Student: The target is a HEPN domain-containing protein from Chloroflexota, with this sequence: MTDWKEAYREELALAEQDRRAGKEGRARVRARRAAGHIVGEYLRRRGLPDPGPNALDRLRFLQGMAGLPAEVYVLIAHLTMKVDVNYRLPDGVDLLADAQRLAEVLLGEG

The starting binder is a nanobody, numbered sequentially along its chain: EVQLVESGGGVVQPGGSLRLSCVASRITFRLWSMAWYRQTPGNQRDWLATIIGEGFTRYADSVKGRFTVSRDNAKNTVYLQMNSLRPEDTALYYCRDQIRGYWGQGTLVTVSS

The predicted pose of the binder on its target:
């Protein structure tokens, strides 16, 4: 019934665990998966095509849509951003926080 | 191309306030993620605050409650309002476009009695 919400929260909890363990790369993967669940539910609510369960495919599909709040496009850009040569994102880019904000903006989840 | 120019740095007494500005070139894209960082000699740049979209903000714990990031769309400018300044806030302050990776030149803030 709330399968997306349970999956989303589980991915975030595991991401936080990975972050505390210094495994930031794994935390990023889990943050993207959490975002994938959010986008999947958003598309379902709107009756829009879902490109499948892959988080990046869902994010890129949403990125190509018009009419979303400007903040959503920024969150997607963060969540799809390539890492640098040292496999890092800028310190001020927090994909766990981005996934949580995406849930707030797209689905009204606080 | 995005061009970033910081200003507003200077010397201020402890407990004082200062407002930094970062003027960005005209942004023709919807991607607007701007951050403030600071750097002391011998250390890496520390993230302070980010503002995205229409004004959603995040802050590092070290400055939360004292610093406020904001934007003025008409002027393509991001501000960092710094209150209750302390000697340890002395640093070079930079703005950064988080999506495109562009840095400003930095502006020096000195907090001394």
């Amino acid at each position: 019934m709330t399968d997306w919400k349970e999956a989303y929260r589980e991915e975030l909890a595991l991401a936080e665990q990975d972050r505390r363990a210094g495994k930031e790369g794994r935390a990023r993967v889990r943050a993207r998966r959490a975002a994938g669940h959010i986008v999947g539910e958003y598309l379902r609510r709107r009756g829009l095509p879902d490109p499948g369960p892959n988080a990046l495919d869902r994010l890129r599909f949403l990125q190509g849509m018009a009419g979303l709040p400007a903040e959503v496009y920024v969150l997607i850009a963060h969540l799809t951003m390539k890492v640098d040569v040292n496999y890092r994102l800028p310190d001020g880019v927090d994909l766990l926080a981005d996934a949580q904000r995406l849930a707030e903006v797209l689905l009204g989840e606080g | 191309e995005v061009q970033l120019v910081e200003s507003g740095g200077g010397v201020v007494q402890p407990g004082g306030s200062l407002r930094l500005s970062c003027v960005a070139s005209r942004i023709t894209f919807r991607l607007w993620s701007m951050a403030w960082y600071r750097q002391t000699p011998g250390n890496q740049r520390d993230w302070l605050a980010t503002i995205i979209g229409e004004g959603f903000t995040r802050y590092a714990d070290s400055v939360k409650g004292r610093f406020t990031v904001s934007r003025d769309n008409a002027k393509n400018t991001v501000y960092l309002q710094m209150n209750s300044l302390r000697p340890e806030d002395t640093a070079l302050y930079y703005c950064r476009d988080q999506i495109r990776g562009y840095w400003g030149q930095g502006t020096l803030v000195t907090v001394s009695s």

Where do they meet?

Tutor: On the target's helical stretches A70–H78 and A97–R101, and its loop P90–D94. The binder's CDR loops cover the helices, while its framework residues Y37 and W47 meet the loop. All structures and effects here are model predictions, untested by experiment.

Student: With the start as our reference, what about S33Y, T50S and F56L together?

Tutor: S33 in CDR1 hydrogen-bonds to target H78, framework T50 grazes target G92, and F56 in CDR2 lies against target E71 and R101. The mutant is predicted to be very harmful, with no reliable binding arrangement. Tyrosine may crowd H78, but no replacement can be singled out.

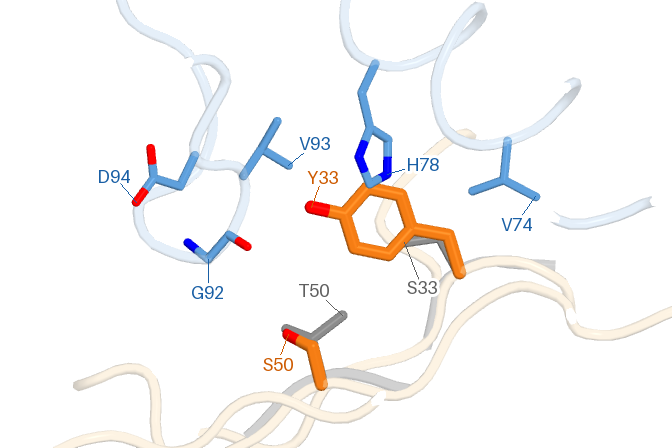
S33Y and T50S overlaid on the reference pose near target H78 and G92, with old side chains gray, new ones orange and target residues blue. Throughout, dashed lines are the polar contacts of just the one model drawn; the discussion ignores those that don't recur across predictions.

Student: And I99H, in CDR3?

Tutor: I99 rests on target A77. Histidine comes out far behind in the prediction, and the binder's placement becomes uncertain. A polar ring probably suits alanine's methyl group poorly.

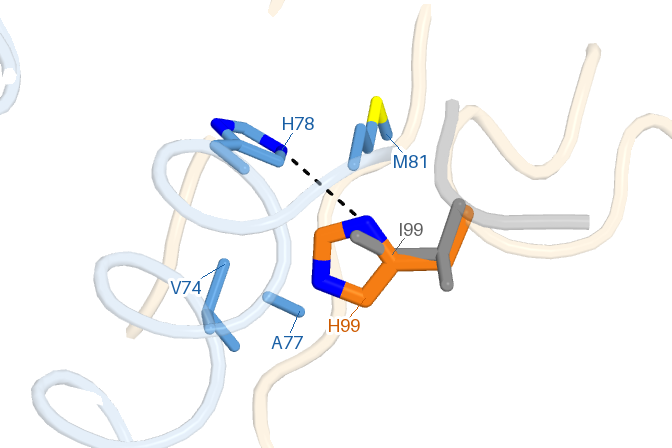
I99H beside target V74, A77, H78 and M81.

Student: What does I52Y do in CDR2?

Tutor: I52 nestles against target E71, V74 and L75. The modelled interface deteriorates sharply, leaving no trustworthy contacts. This largely nonpolar patch may lack room for tyrosine.

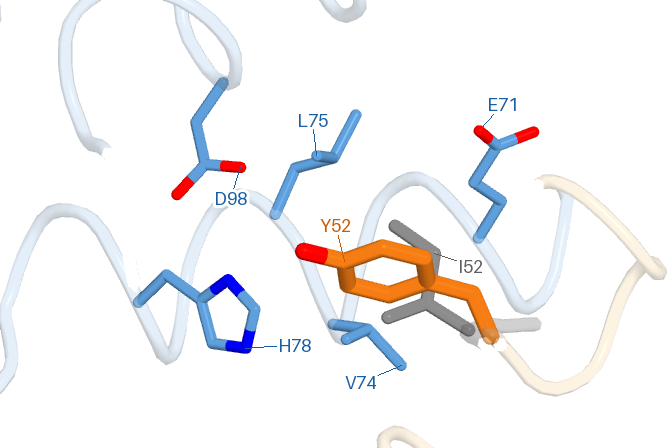
I52Y overlaid on the reference pose near target E71, V74 and L75.

Student: How about S33Q alone?

Tutor: It replaces the serine that hydrogen-bonds to target H78, and is predicted to weaken binding greatly. No dependable arrangement emerges. Glutamine can hydrogen-bond too, so its length is the likelier problem.

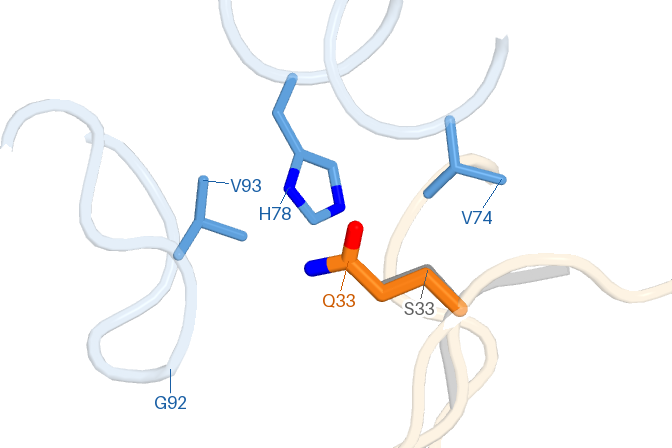
S33Q overlaid on the reference pose near target V74 and H78.

Student: And S33E with F56G and I99L?

Tutor: The old residues touch target H78, E71 and R101, and A77, respectively. This mutant is predicted to destabilize the complex severely, and cannot be placed reliably. Glutamate adds length and charge, and glycine removes a ring, but the replacements' effects are inseparable here.

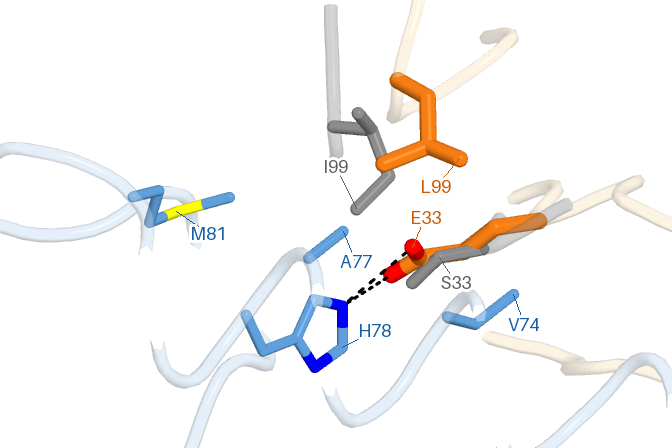
S33E and I99L near target A77 and H78.

Student: What about F56Y?

Tutor: F56 leans on target E71 and R101. The modelled interface improves, making this the reference. Y56 keeps only the R101 contact, and binder R58 stops packing against target D98. A hydroxyl may suit these charged surroundings, though the contacts don't explain the gain.

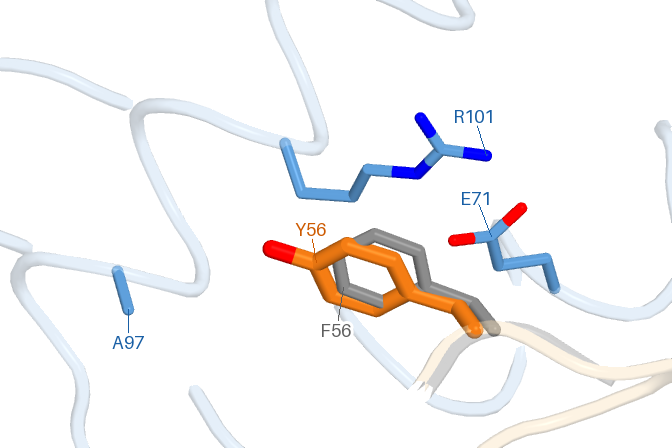
F56Y beside target E71, A97 and R101.

Student: And Y56Q from there?

Tutor: Y56 lies against target R101. Glutamine comes out behind in the prediction, although it also touches R101. Binder R30 gains contact with target Y73, and binder Y37 and T50 hydrogen-bond to target D91, but packing against target A97 and P90 is lost. A flat ring may seat the binder better.

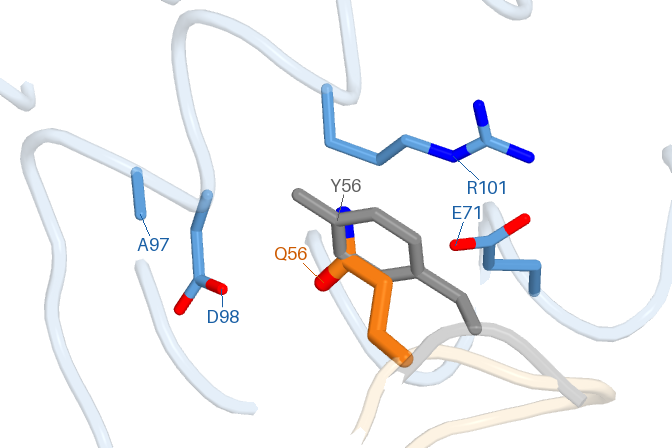
Y56Q beside target A97, D98 and R101.

Student: What happens with R100N in CDR3?

Tutor: R100 has no lasting contact with the target. The replacement is predicted to be harmless but no real gain, so the reference stays. Asparagine makes no consistent contact either, which probably explains it.

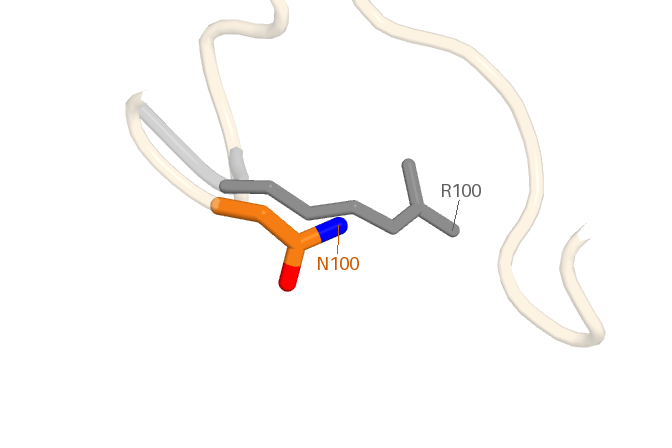
R100N, with no target residue near enough to draw.

Student: How about S33I, R58L and R96Y?

Tutor: S33 bonds to target H78. R58 in CDR2 touches target A97 and forms a salt bridge with D98, while R96 in CDR3 rests on target P90. The mutant falls far behind in the prediction, with no credible docking. Losing the salt bridge or crowding H78 could each contribute.

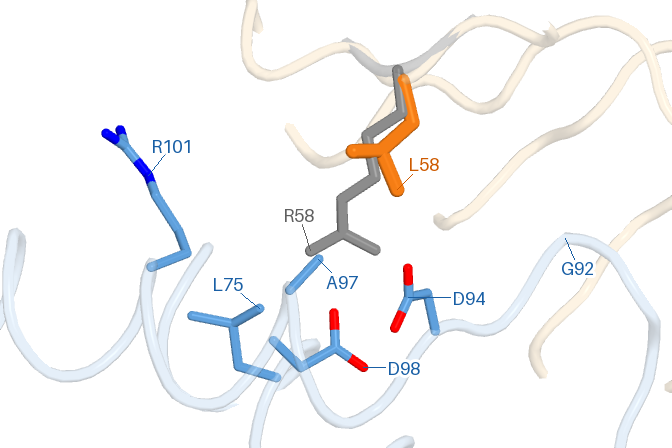
R58L overlaid on the reference pose near target D94, A97 and D98.

Student: And L31F with W32T, in CDR1?

Tutor: L31 contacts target Y73 and V74, while W32 only brushes V74. The pair is predicted to be helpful and joins the reference. F31 lies against target A70 and Y73, T32 still brushes V74, and binder R30 reaches A70. Phenylalanine may cover the helix better while threonine sheds unused bulk, but neither is isolated.

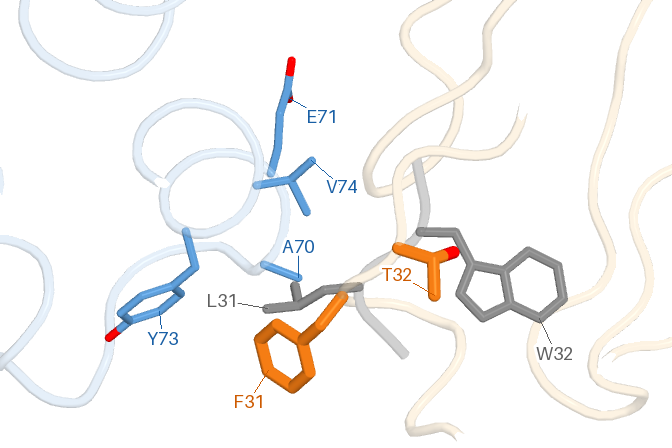
L31F and W32T beside target A70, Y73 and V74.

Student: What about G53R with I99T?

Tutor: G53 in CDR2 skims target E71, and I99 now touches target A77 and H78. The modelled interface deteriorates badly, and no clear arrangement remains. Arginine might strain the loop, or threonine might offer too little nonpolar surface.

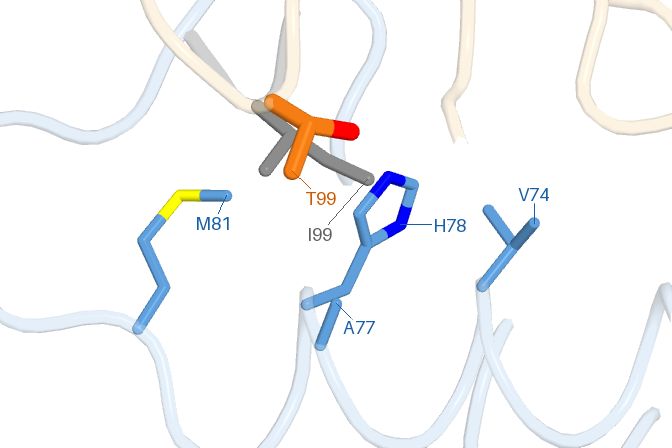
I99T beside target A77 and H78.

Student: And T32Y, E54W and R96I?

Tutor: T32 grazes target V74, E54 in CDR2 now lacks a steady partner, and R96 meets target P90. Together they are predicted to weaken binding greatly, leaving the placement unresolved. Added bulk or the loss of arginine's reach could be responsible.

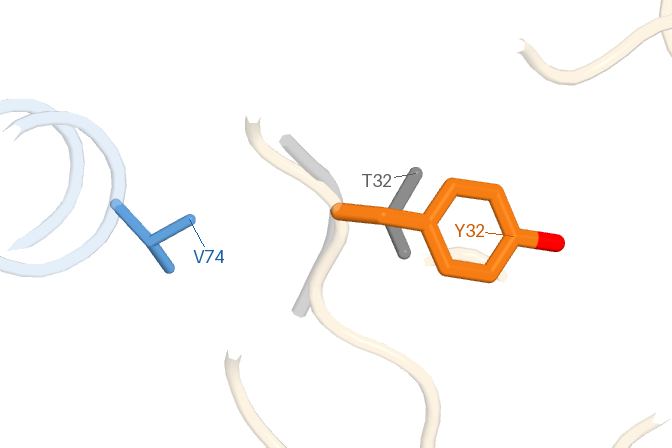
T32Y near target V74.

Student: What do S33V and R96L do?

Tutor: S33 holds target H78, and R96 touches target P90. The pair is predicted to be very harmful, with no convincing complex. Valine's side chain cannot supply serine's hydrogen bond, though R96L may matter too.

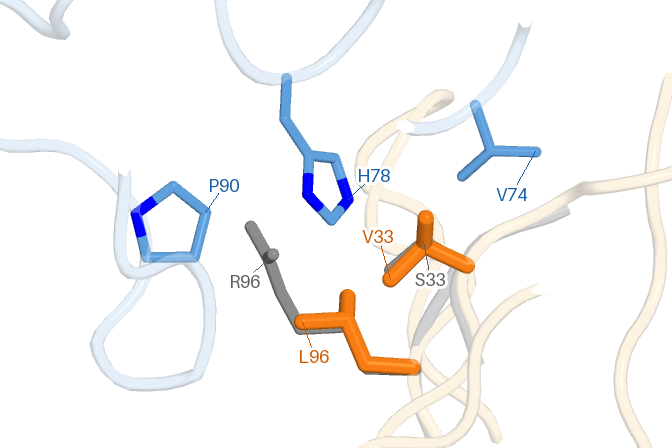
S33V and R96L overlaid on the reference pose near target H78 and P90.

Student: And S33T, which keeps the hydroxyl?

Tutor: S33 both hydrogen-bonds to target H78 and sits against it. Threonine comes out far behind in the prediction, despite keeping both interactions. Binder Y37 and T50 gain bonds to target D91, while contacts with target P90, V93 and A97 disappear. The extra methyl group seemingly shifts how the binder sits.

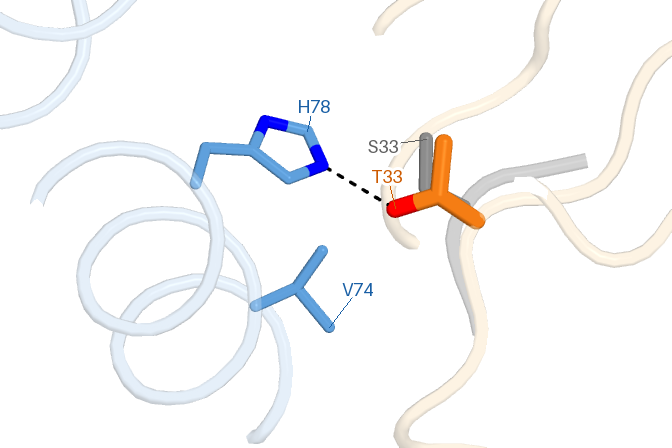
S33T beside target V74 and H78.

Student: What about T32F?

Tutor: T32 scarcely reaches target V74. The replacement is predicted to destabilize the complex. Phenylalanine engages V74 no better, and binder I99 loses target H78. Bulk here may disturb neighbouring loops without adding contact.

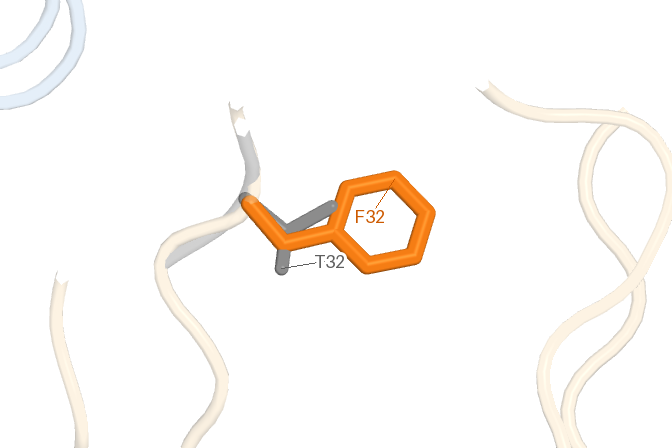
T32F, with no target residue close enough to show.

Student: And T28N, F29I and I99L?

Tutor: T28 and F29 in CDR1 have no regular target partners, while I99 touches target A77 and H78. The mutant comes out ahead in the prediction and becomes the reference. N28 and I29 remain unengaged, and L99 keeps only A77. Binder Y56 gains packing against target L75 and hydrogen bonds to target D98's side chain and backbone. Binder R30, F31 and R58 lose target A70, Y73 and A97, respectively. The new bonds may outweigh those losses, but no single replacement earns the credit.

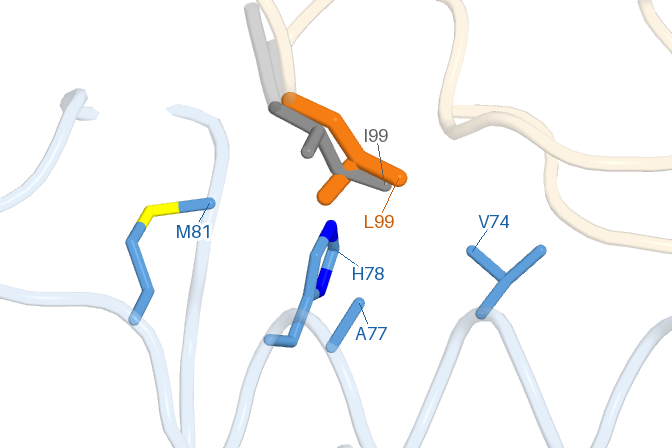
I99L beside target V74, A77, H78 and M81.

Student: Which design is best overall?

Tutor: That one, carrying T28N, F29I, L31F, W32T, F56Y and I99L. It comes out far ahead of the start in the prediction, with a confidently modelled interface: EVQLVESGGGVVQPGGSLRLSCVASRINIRFTSMAWYRQTPGNQRDWLATIIGEGYTRYADSVKGRFTVSRDNAKNTVYLQMNSLRPEDTALYYCRDQLRGYWGQGTLVTVSS

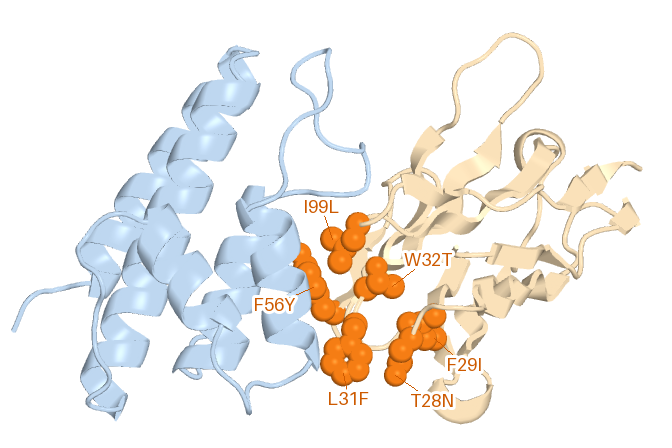
The final complex, with the target pale blue, the binder pale orange and side chains that differ from the start as orange spheres.

Student: So what does this target want from a binder?

Tutor: The predictions favor a small serine at binder position 33, hydrogen-bonded to target H78, amid nonpolar side chains: F31 on target A70, I52 on target E71, V74 and H78, and leucine or isoleucine at 99 on target A77. At 56 they favor tyrosine, which can both lie against target R101 and bond to D98.

Along the target's loop, the best design uses binder Y37, T50 and R58 to hydrogen-bond to G92's backbone, W47 to cover D91 and G92, and R96 to rest on P90. Binder R58 also supplies a positive charge, now paired with target D94.

The predictions argue against enlarging binder position 33, even to threonine, and against bulky rings at 32 or 52, glutamine at 56 and polar side chains at 99.